The target is an acyl-CoA thioesterase from an unclassified Enterovirga.

Target sequence: MNGHVNNAVFAAMAESGRVNLFRTRLGDDERGETFWVIAKLTIEFKSELYYPGRVRTGTWIRHLGRSSLGLAQIIERDDGGVAATAEAVCVQMSRATRRPEPFSDARRRLANELLRSDPST

Starting nanobody, numbered sequentially along its chain: EVQLVESGGGLVQAGESLRLSCAASGSTSYIMEMGWYRQPPGKQREGVAAIDNFGGTTYAESVKGRFAISKANAKNTVYLQMNSLRPEDTAVYYCKVIDDLKAYWGQGTQVTVSS

Structure prediction before any mutation:
């Protein structure tokens, strides 16, 4: 079946990649005291995807702020071709105050390690 | 922009090993991932292995346990160690680098495994 994947599905794929990064790499928010909001999202569509093809989403941290992350994402087909790219600014929010919540020292350290994982010398 | 040069391909017997290398040169800015893809005769290109700038590796199921990907950050070079080679590993192997959300591809190096 050669069904075209619509633009909303690309956004969902990008979101899944960001959620996975938050859950697995930035330490869990074990008490539910914070949540993430998207302050900015830009998606560039490079080529169509077709069912039933598989895709892979990569997510990287570009910027680390006091309560925010700049993220870069790529959505790839099985053959390695780029289907879309995304850039996002995500802000950690306090459920109690409903305002931006600075990263804990632990979360900041984890995010900074990911930011510093540059392969160049 | 970024140029990729693969090397290390060739003709080997089943069960032998080869090591591919791929050096990235030119104007690199933020290498996010380096990896290997292959295109077997008459088939579509497929992913083989990738290593990201977080140290994470991924492998195709057909090569797990036999192939190992590694990188030398100071040289912007990625390697693919291919052990216990089989005739079905015969393909043109391509290096791929993602630099600041742009994908770059090498010219390909032929690997042929005879029985």

All complexes described here are computer models, and every binding outcome is predicted from them rather than measured.

## Candidate 1: K96L/L101I/A103F

Three CDR3 residues change together. Lys96 forms a salt bridge with target Glu76 and hydrogen-bonds to the Gly80 backbone, Leu101 rests on target Ala72, Gln73, Thr85 and Glu87, and Ala103 grazes target Val82. Predicted affinity falls sharply, and no reliable binding pose emerges. Leucine cannot replace the lysine's polar bonds, but any of the three mutations could be responsible.

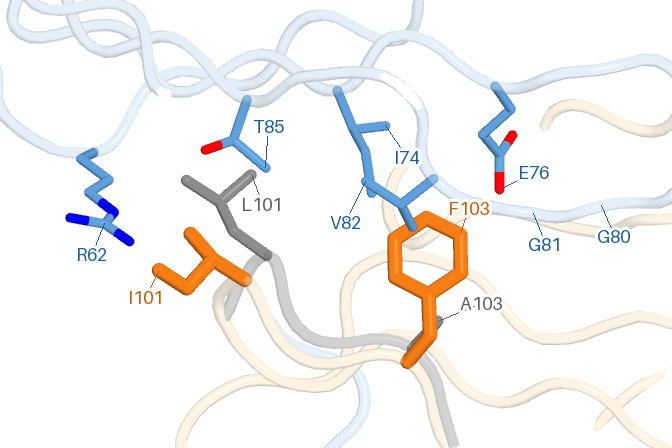
L101I and A103F are overlaid on the earlier pose near target Ile74, Val82 and Thr85, with old side chains gray, new ones orange and target residues blue. Dashes in these pictures mark polar contacts in a single prediction; a bond that most other predictions lack is treated as absent in the text.

## Candidate 2: I98S

Ile98, in CDR3, lies against Ile74 on a target strand. Serine here is predicted to diminish binding greatly, and the model finds no convincing pose. A small, polar side chain probably leaves an important hydrophobic contact unfilled.

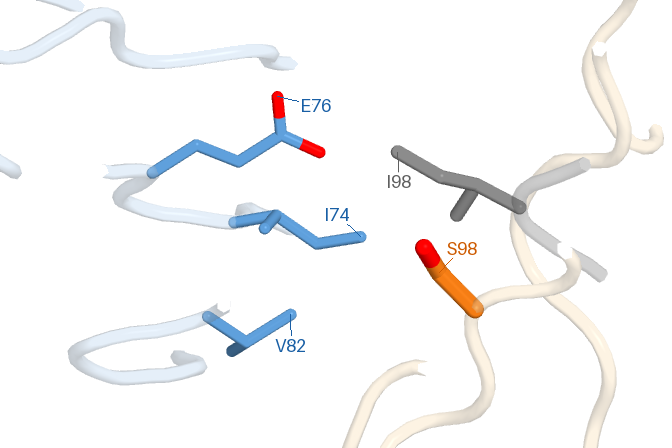
I98S is shown with target Ile74, Glu76 and Val82.

## Candidate 3: Y30S

In CDR1, Tyr30 hydrogen-bonds to the backbone of target Ile61 and leans on Asp118. Predicted binding is essentially unchanged. Serine only brushes Asp118, suggesting that the tyrosine's contacts add little. The starting design is retained.

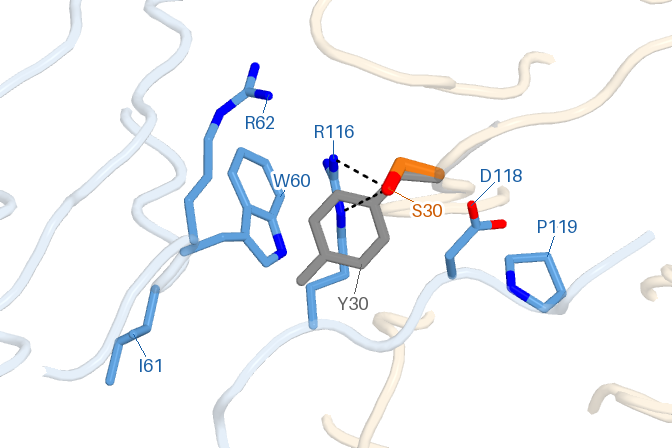
Y30S is shown with target Ile61 and Asp118.

## Candidate 4: L101F

This mutation alters only the binder leucine that covers target Ala72, Gln73, Thr85 and Glu87. Predicted affinity decreases steeply, with no dependable pose. Phenylalanine is also hydrophobic, so its larger, rigid ring is the likely difficulty against these strands.

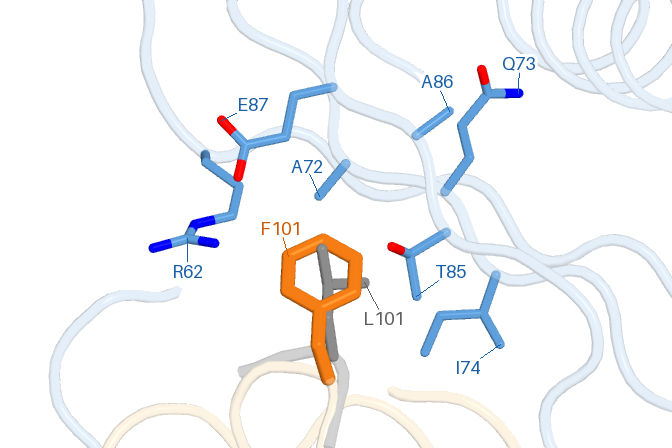
L101F is shown with target Ala72, Gln73, Thr85 and Glu87.

## Candidate 5: K96G

Glycine removes the binder side chain that pairs with target Glu76 and reaches the Gly80 backbone. Predicted binding is greatly reduced, and the binder cannot be placed with confidence. Both substitutions at this position discard the positive charge, which points to the salt bridge, although glycine may also loosen the base of CDR3.

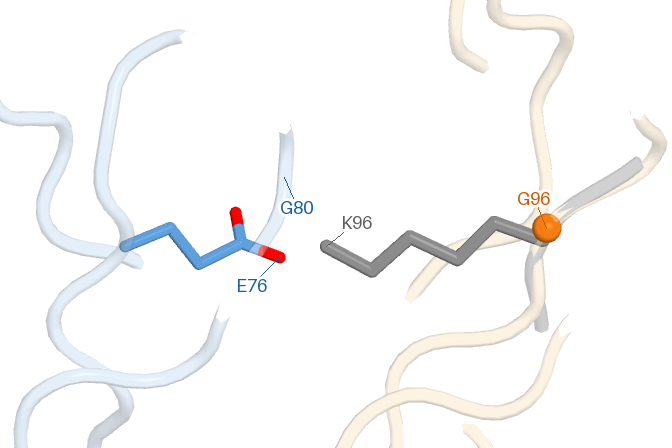
K96G is overlaid on the earlier pose beside target Glu76 and Gly80.

## Candidate 6: F54H

Phe54, in CDR2, contacts target Trp60 and the helical residues Arg25 and Leu114. With histidine, predicted affinity rises, making this the best design so far. Of those partners, the new ring keeps only Leu114, so the contacts do not explain the gain. A more polar ring may suit this partly charged site.

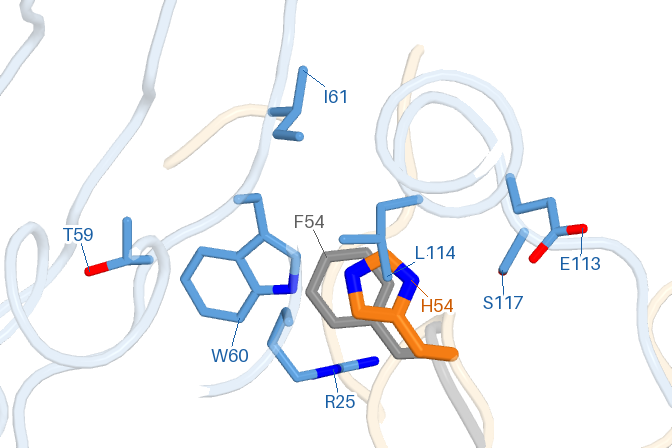
F54H is shown with target Arg25, Trp60 and Leu114.

## Candidate 7: E33N/D100T/L101I

Glu33, in CDR1, forms a salt bridge with target Arg56 while lying near the like-charged Glu76. In CDR3, Asp100 pairs with target Arg62, and Leu101 covers the patch around target Ala72. Predicted affinity falls drastically, and no credible pose remains. Two salt bridges are sacrificed as the leucine is reshaped, so their effects cannot be separated.

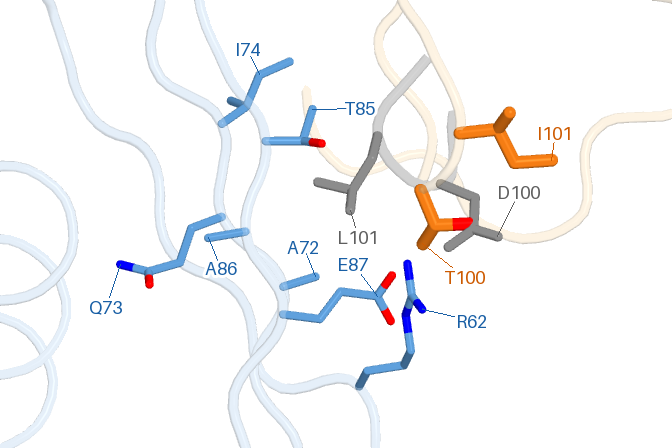
L101I and D100T are overlaid on the earlier pose near target Arg62, Ala72 and Thr85.

## Candidate 8: D52I

Asp52, in CDR2, makes only glancing contact with target Trp60. Predicted binding is reduced with isoleucine, which finds no lasting partner on the target. A small polar residue may fit beside the tryptophan, or support the loop, better than a branched hydrocarbon.

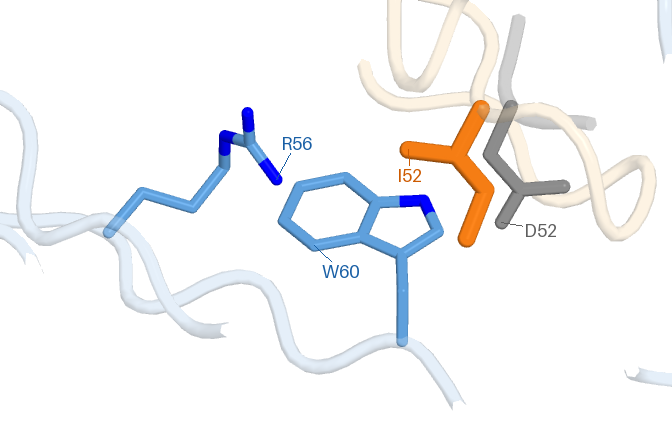
D52I is shown with target Arg56 and Trp60.

## Candidate 9: M32F/H54Y/T58L

Met32, in CDR1, rests on target Trp60 and hydrogen-bonds to it through the binder's backbone. In CDR2, His54 touches target Leu114, while Thr58 has no steady partner. Predicted affinity stays about level, and the mutations are not kept.

Phe32 contacts target Trp60 and Ala72, Tyr54 contacts Arg25 and Leu114, and Leu58 reaches Arg56. Binder Tyr37 gains a hydrogen bond to target Glu76, but those from binder residues 30 and 32 disappear. Gains and losses may cancel.

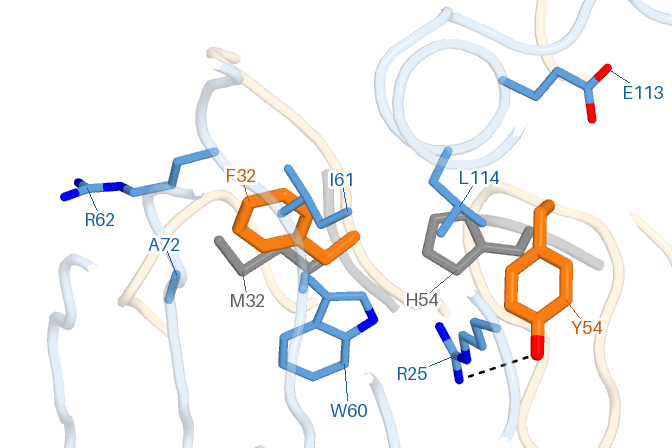
H54Y and M32F are shown with target Arg25, Trp60, Ala72 and Leu114.

## Candidate 10: Y30S

In the His54 design, binder Tyr30 hydrogen-bonds to the backbones of target Ile61 and Leu115 and lies against Arg116. Predicted binding is about the same with serine, which is not adopted. Ser30 holds no steady contact, and binder Leu101 leaves target Glu87. The tyrosine again appears dispensable.

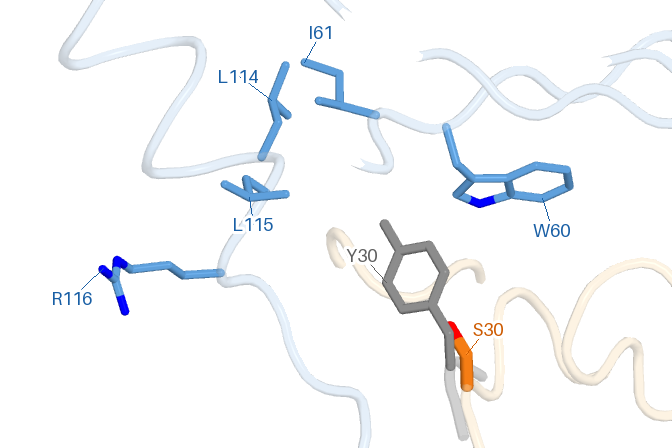
Y30S is shown with target Ile61, Leu115 and Arg116.

## Candidate 11: D100A

Alanine replaces the CDR3 aspartate that pairs with target Arg62. Predicted affinity decreases severely, leaving no trustworthy pose. This single mutation suggests that the salt bridge is an anchor, and its loss could alone account for candidate 7.

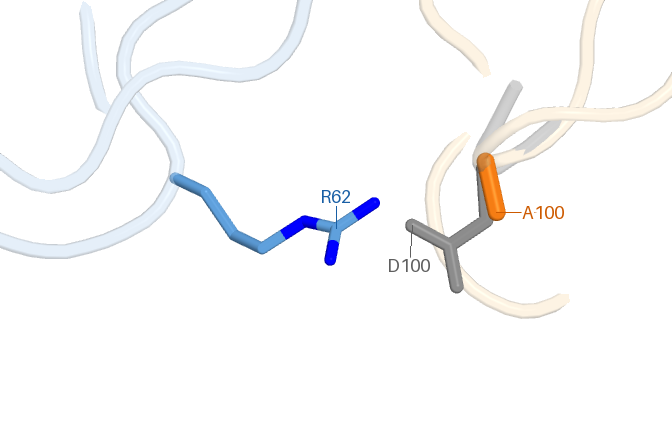
D100A is overlaid on the earlier pose beside target Arg62.

## Candidate 12: N53R/H54Y/G56T

All three mutations lie in CDR2. Asn53 hydrogen-bonds to target Trp60 and touches Ser117, His54 meets target Leu114, and Gly56 has no regular contact. Predicted binding is improved, and this becomes the best design so far.

Arg53 lies against target Trp60, its backbone hydrogen-bonding to Ser117. Tyr54 contacts target Arg25, Trp60, Leu114 and Ser117 and hydrogen-bonds to the Ile61 backbone. Thr56 adds a hydrogen bond to target Arg25, and binder Asp52 now packs against and hydrogen-bonds to Trp60. The loop seems to fit better as a whole. No single mutation can be credited, and H54Y brought no net gain in candidate 9.

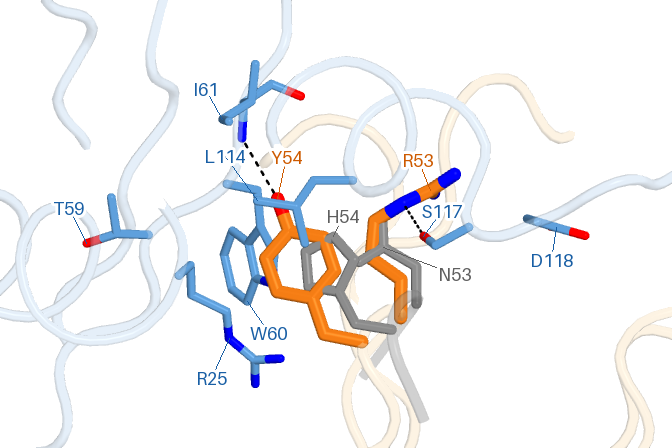
H54Y and N53R are shown with target Arg25, Trp60, Ile61, Leu114 and Ser117.

## Candidate 13: Y30S

Alongside the remodeled CDR2, binder Tyr30 hydrogen-bonds to the target's Ile61 backbone and touches Arg62. This time predicted affinity increases, and Ser30 joins the best design so far.

The serine makes no persistent contact. Binder Leu101 gains target Trp60, while Met32 loses target Arg62 and Arg53 loses its bond to target Ser117. Since Tyr54 also bonds to Ile61, removing Tyr30 may relieve competition between the two rings, which would explain why the mutation was neutral earlier.

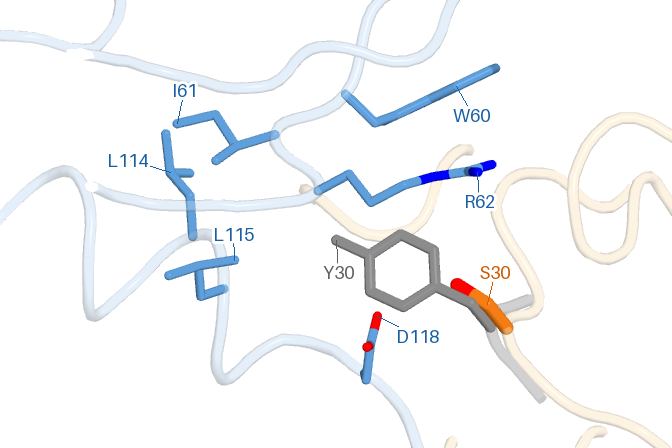
Y30S is shown with target Trp60, Ile61 and Arg62.

## Candidate 14: D52Y

Binder Asp52 now lies against target Trp60 and hydrogen-bonds to it. Tyrosine is predicted to diminish binding substantially. The pose shifts, Tyr52 finds no stable partner, and binder Thr56 loses its bond to target Arg25. Together with D52I, this suggests that the site favors a compact hydrogen-bond acceptor.

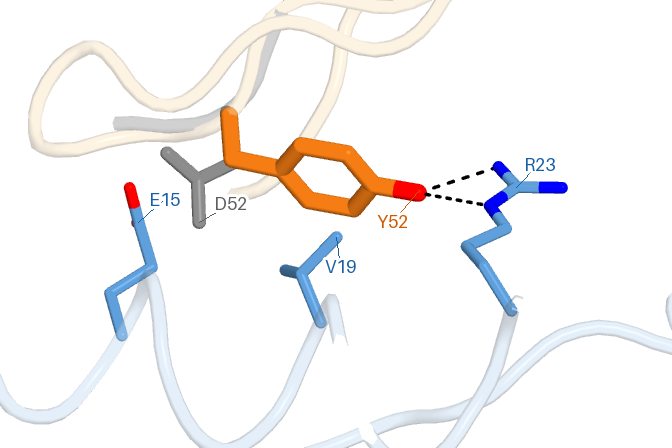
D52Y is shown with the old binder overlaid on the new pose, near target Glu15, Val19 and Arg23.

## Candidate 15: T28I/M32N/K102E

Thr28 in CDR1 and Lys102 in CDR3 make no sustained contact, whereas Met32 rests on target Trp60. Predicted binding is effectively unchanged, so the mutations are set aside. Asn32 still touches Trp60, and the other two remain unengaged. Binder Leu101 trades target Trp60 and Gln73 for Glu87, and Arg53 regains its bond to target Ser117. The mutated positions appear tolerant.

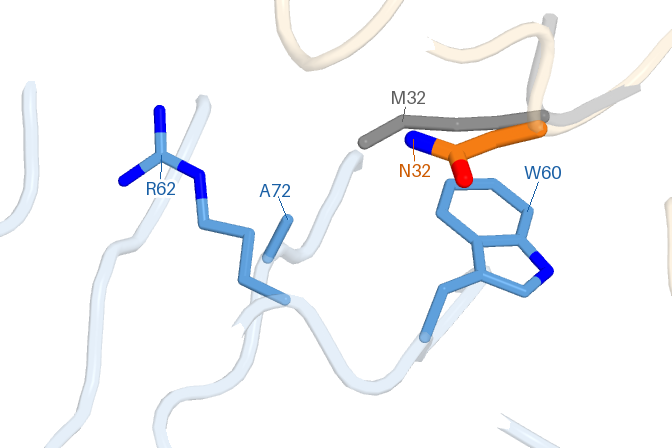
M32N is shown with target Trp60, Arg62 and Ala72.

## Candidate 16: E33K

Binder Glu33 pairs with target Arg56, touches Trp60 and sits near the like-charged Glu76. Predicted affinity holds roughly steady after the charge reversal, and glutamate is retained. Lys33 keeps the Trp60 contact and forms a salt bridge with Glu76 instead. With oppositely charged target residues within reach, one ion pair apparently substitutes for the other.

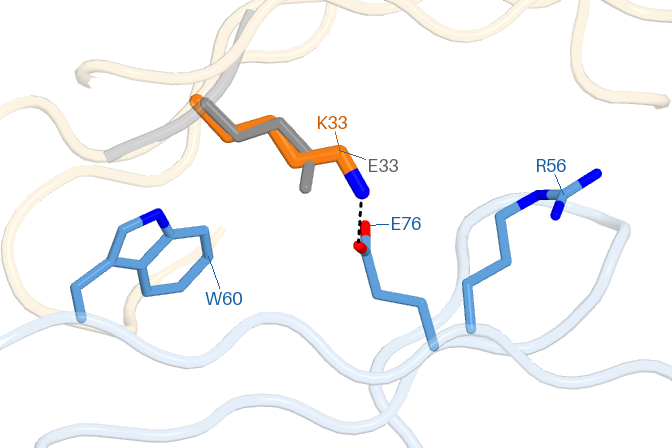
E33K is shown with target Arg56, Trp60 and Glu76.

## Candidate 17: E33D/Y54R/L101R

Binder Glu33 engages target Arg56 and Trp60; Tyr54 engages Arg25, Trp60, Leu114 and the Ile61 backbone; and Leu101 covers Trp60, Ala72, Gln73 and Thr85. Predicted affinity falls a long way.

Asp33 keeps its salt bridge, and Arg101 gains one with target Glu87. However, Arg101 sits near target Arg62, and Arg54 near target Arg25. Binder residues 33, 52, 53 and 54 all lose Trp60. Charge repulsion and lost packing probably both contribute, though no mutation is isolated.

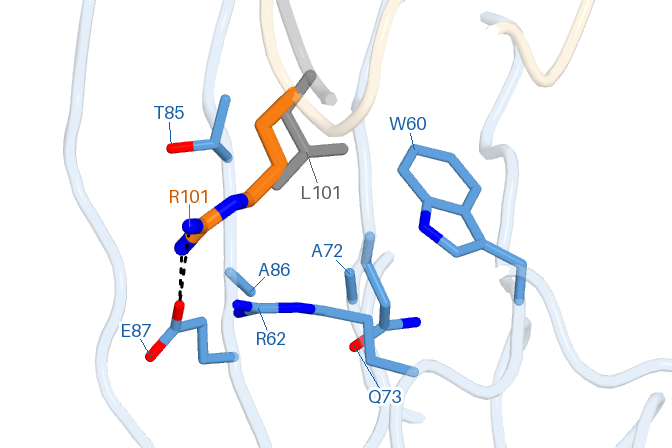
L101R is shown with target Trp60, Arg62, Ala72 and Glu87.

## What the predictions favor

The best design overall is candidate 13, which differs from the start by Y30S/N53R/F54Y/G56T. Its modeled interface is confident, and its predicted binding is greatly improved over the starting nanobody.

Final sequence: EVQLVESGGGLVQAGESLRLSCAASGSTSSIMEMGWYRQPPGKQREGVAAIDRYGTTTYAESVKGRFAISKANAKNTVYLQMNSLRPEDTAVYYCKVIDDLKAYWGQGTQVTVSS

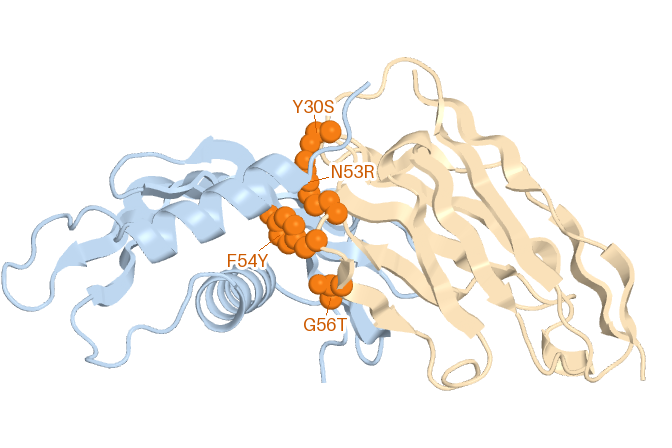
The final complex is shown with the target pale blue, the binder pale orange and the side chains that differ from the start as orange spheres.

The predictions favor keeping four CDR3 anchors: positive Lys96 against target Glu76, hydrophobic Ile98 against Ile74, negative Asp100 against Arg62, and aliphatic Leu101 over Ala72 and Thr85. Framework residues Tyr37, Arg45, Gly47 and Trp105 contact the target's Asp78–Gly80 loop, although their importance is untested.

Target Trp60 is the hub for CDR1 and CDR2. The favored arrangement has a compact, polar Asp52, a ring with a polar group at binder position 54, and Arg53 and Thr56 alongside, reaching target Trp60 and Arg25 respectively. With that loop in place, a small serine is preferred at binder position 30. Position 32 appears permissive, and position 33 accepts glutamate or lysine.

The changes to avoid are removing either CDR3 salt bridge, making Ile98 small and polar, and putting bulk at binder positions 52 or 101. Placing arginines beside target Arg25 and Arg62 also looks unfavorable, though that evidence comes from combined mutations.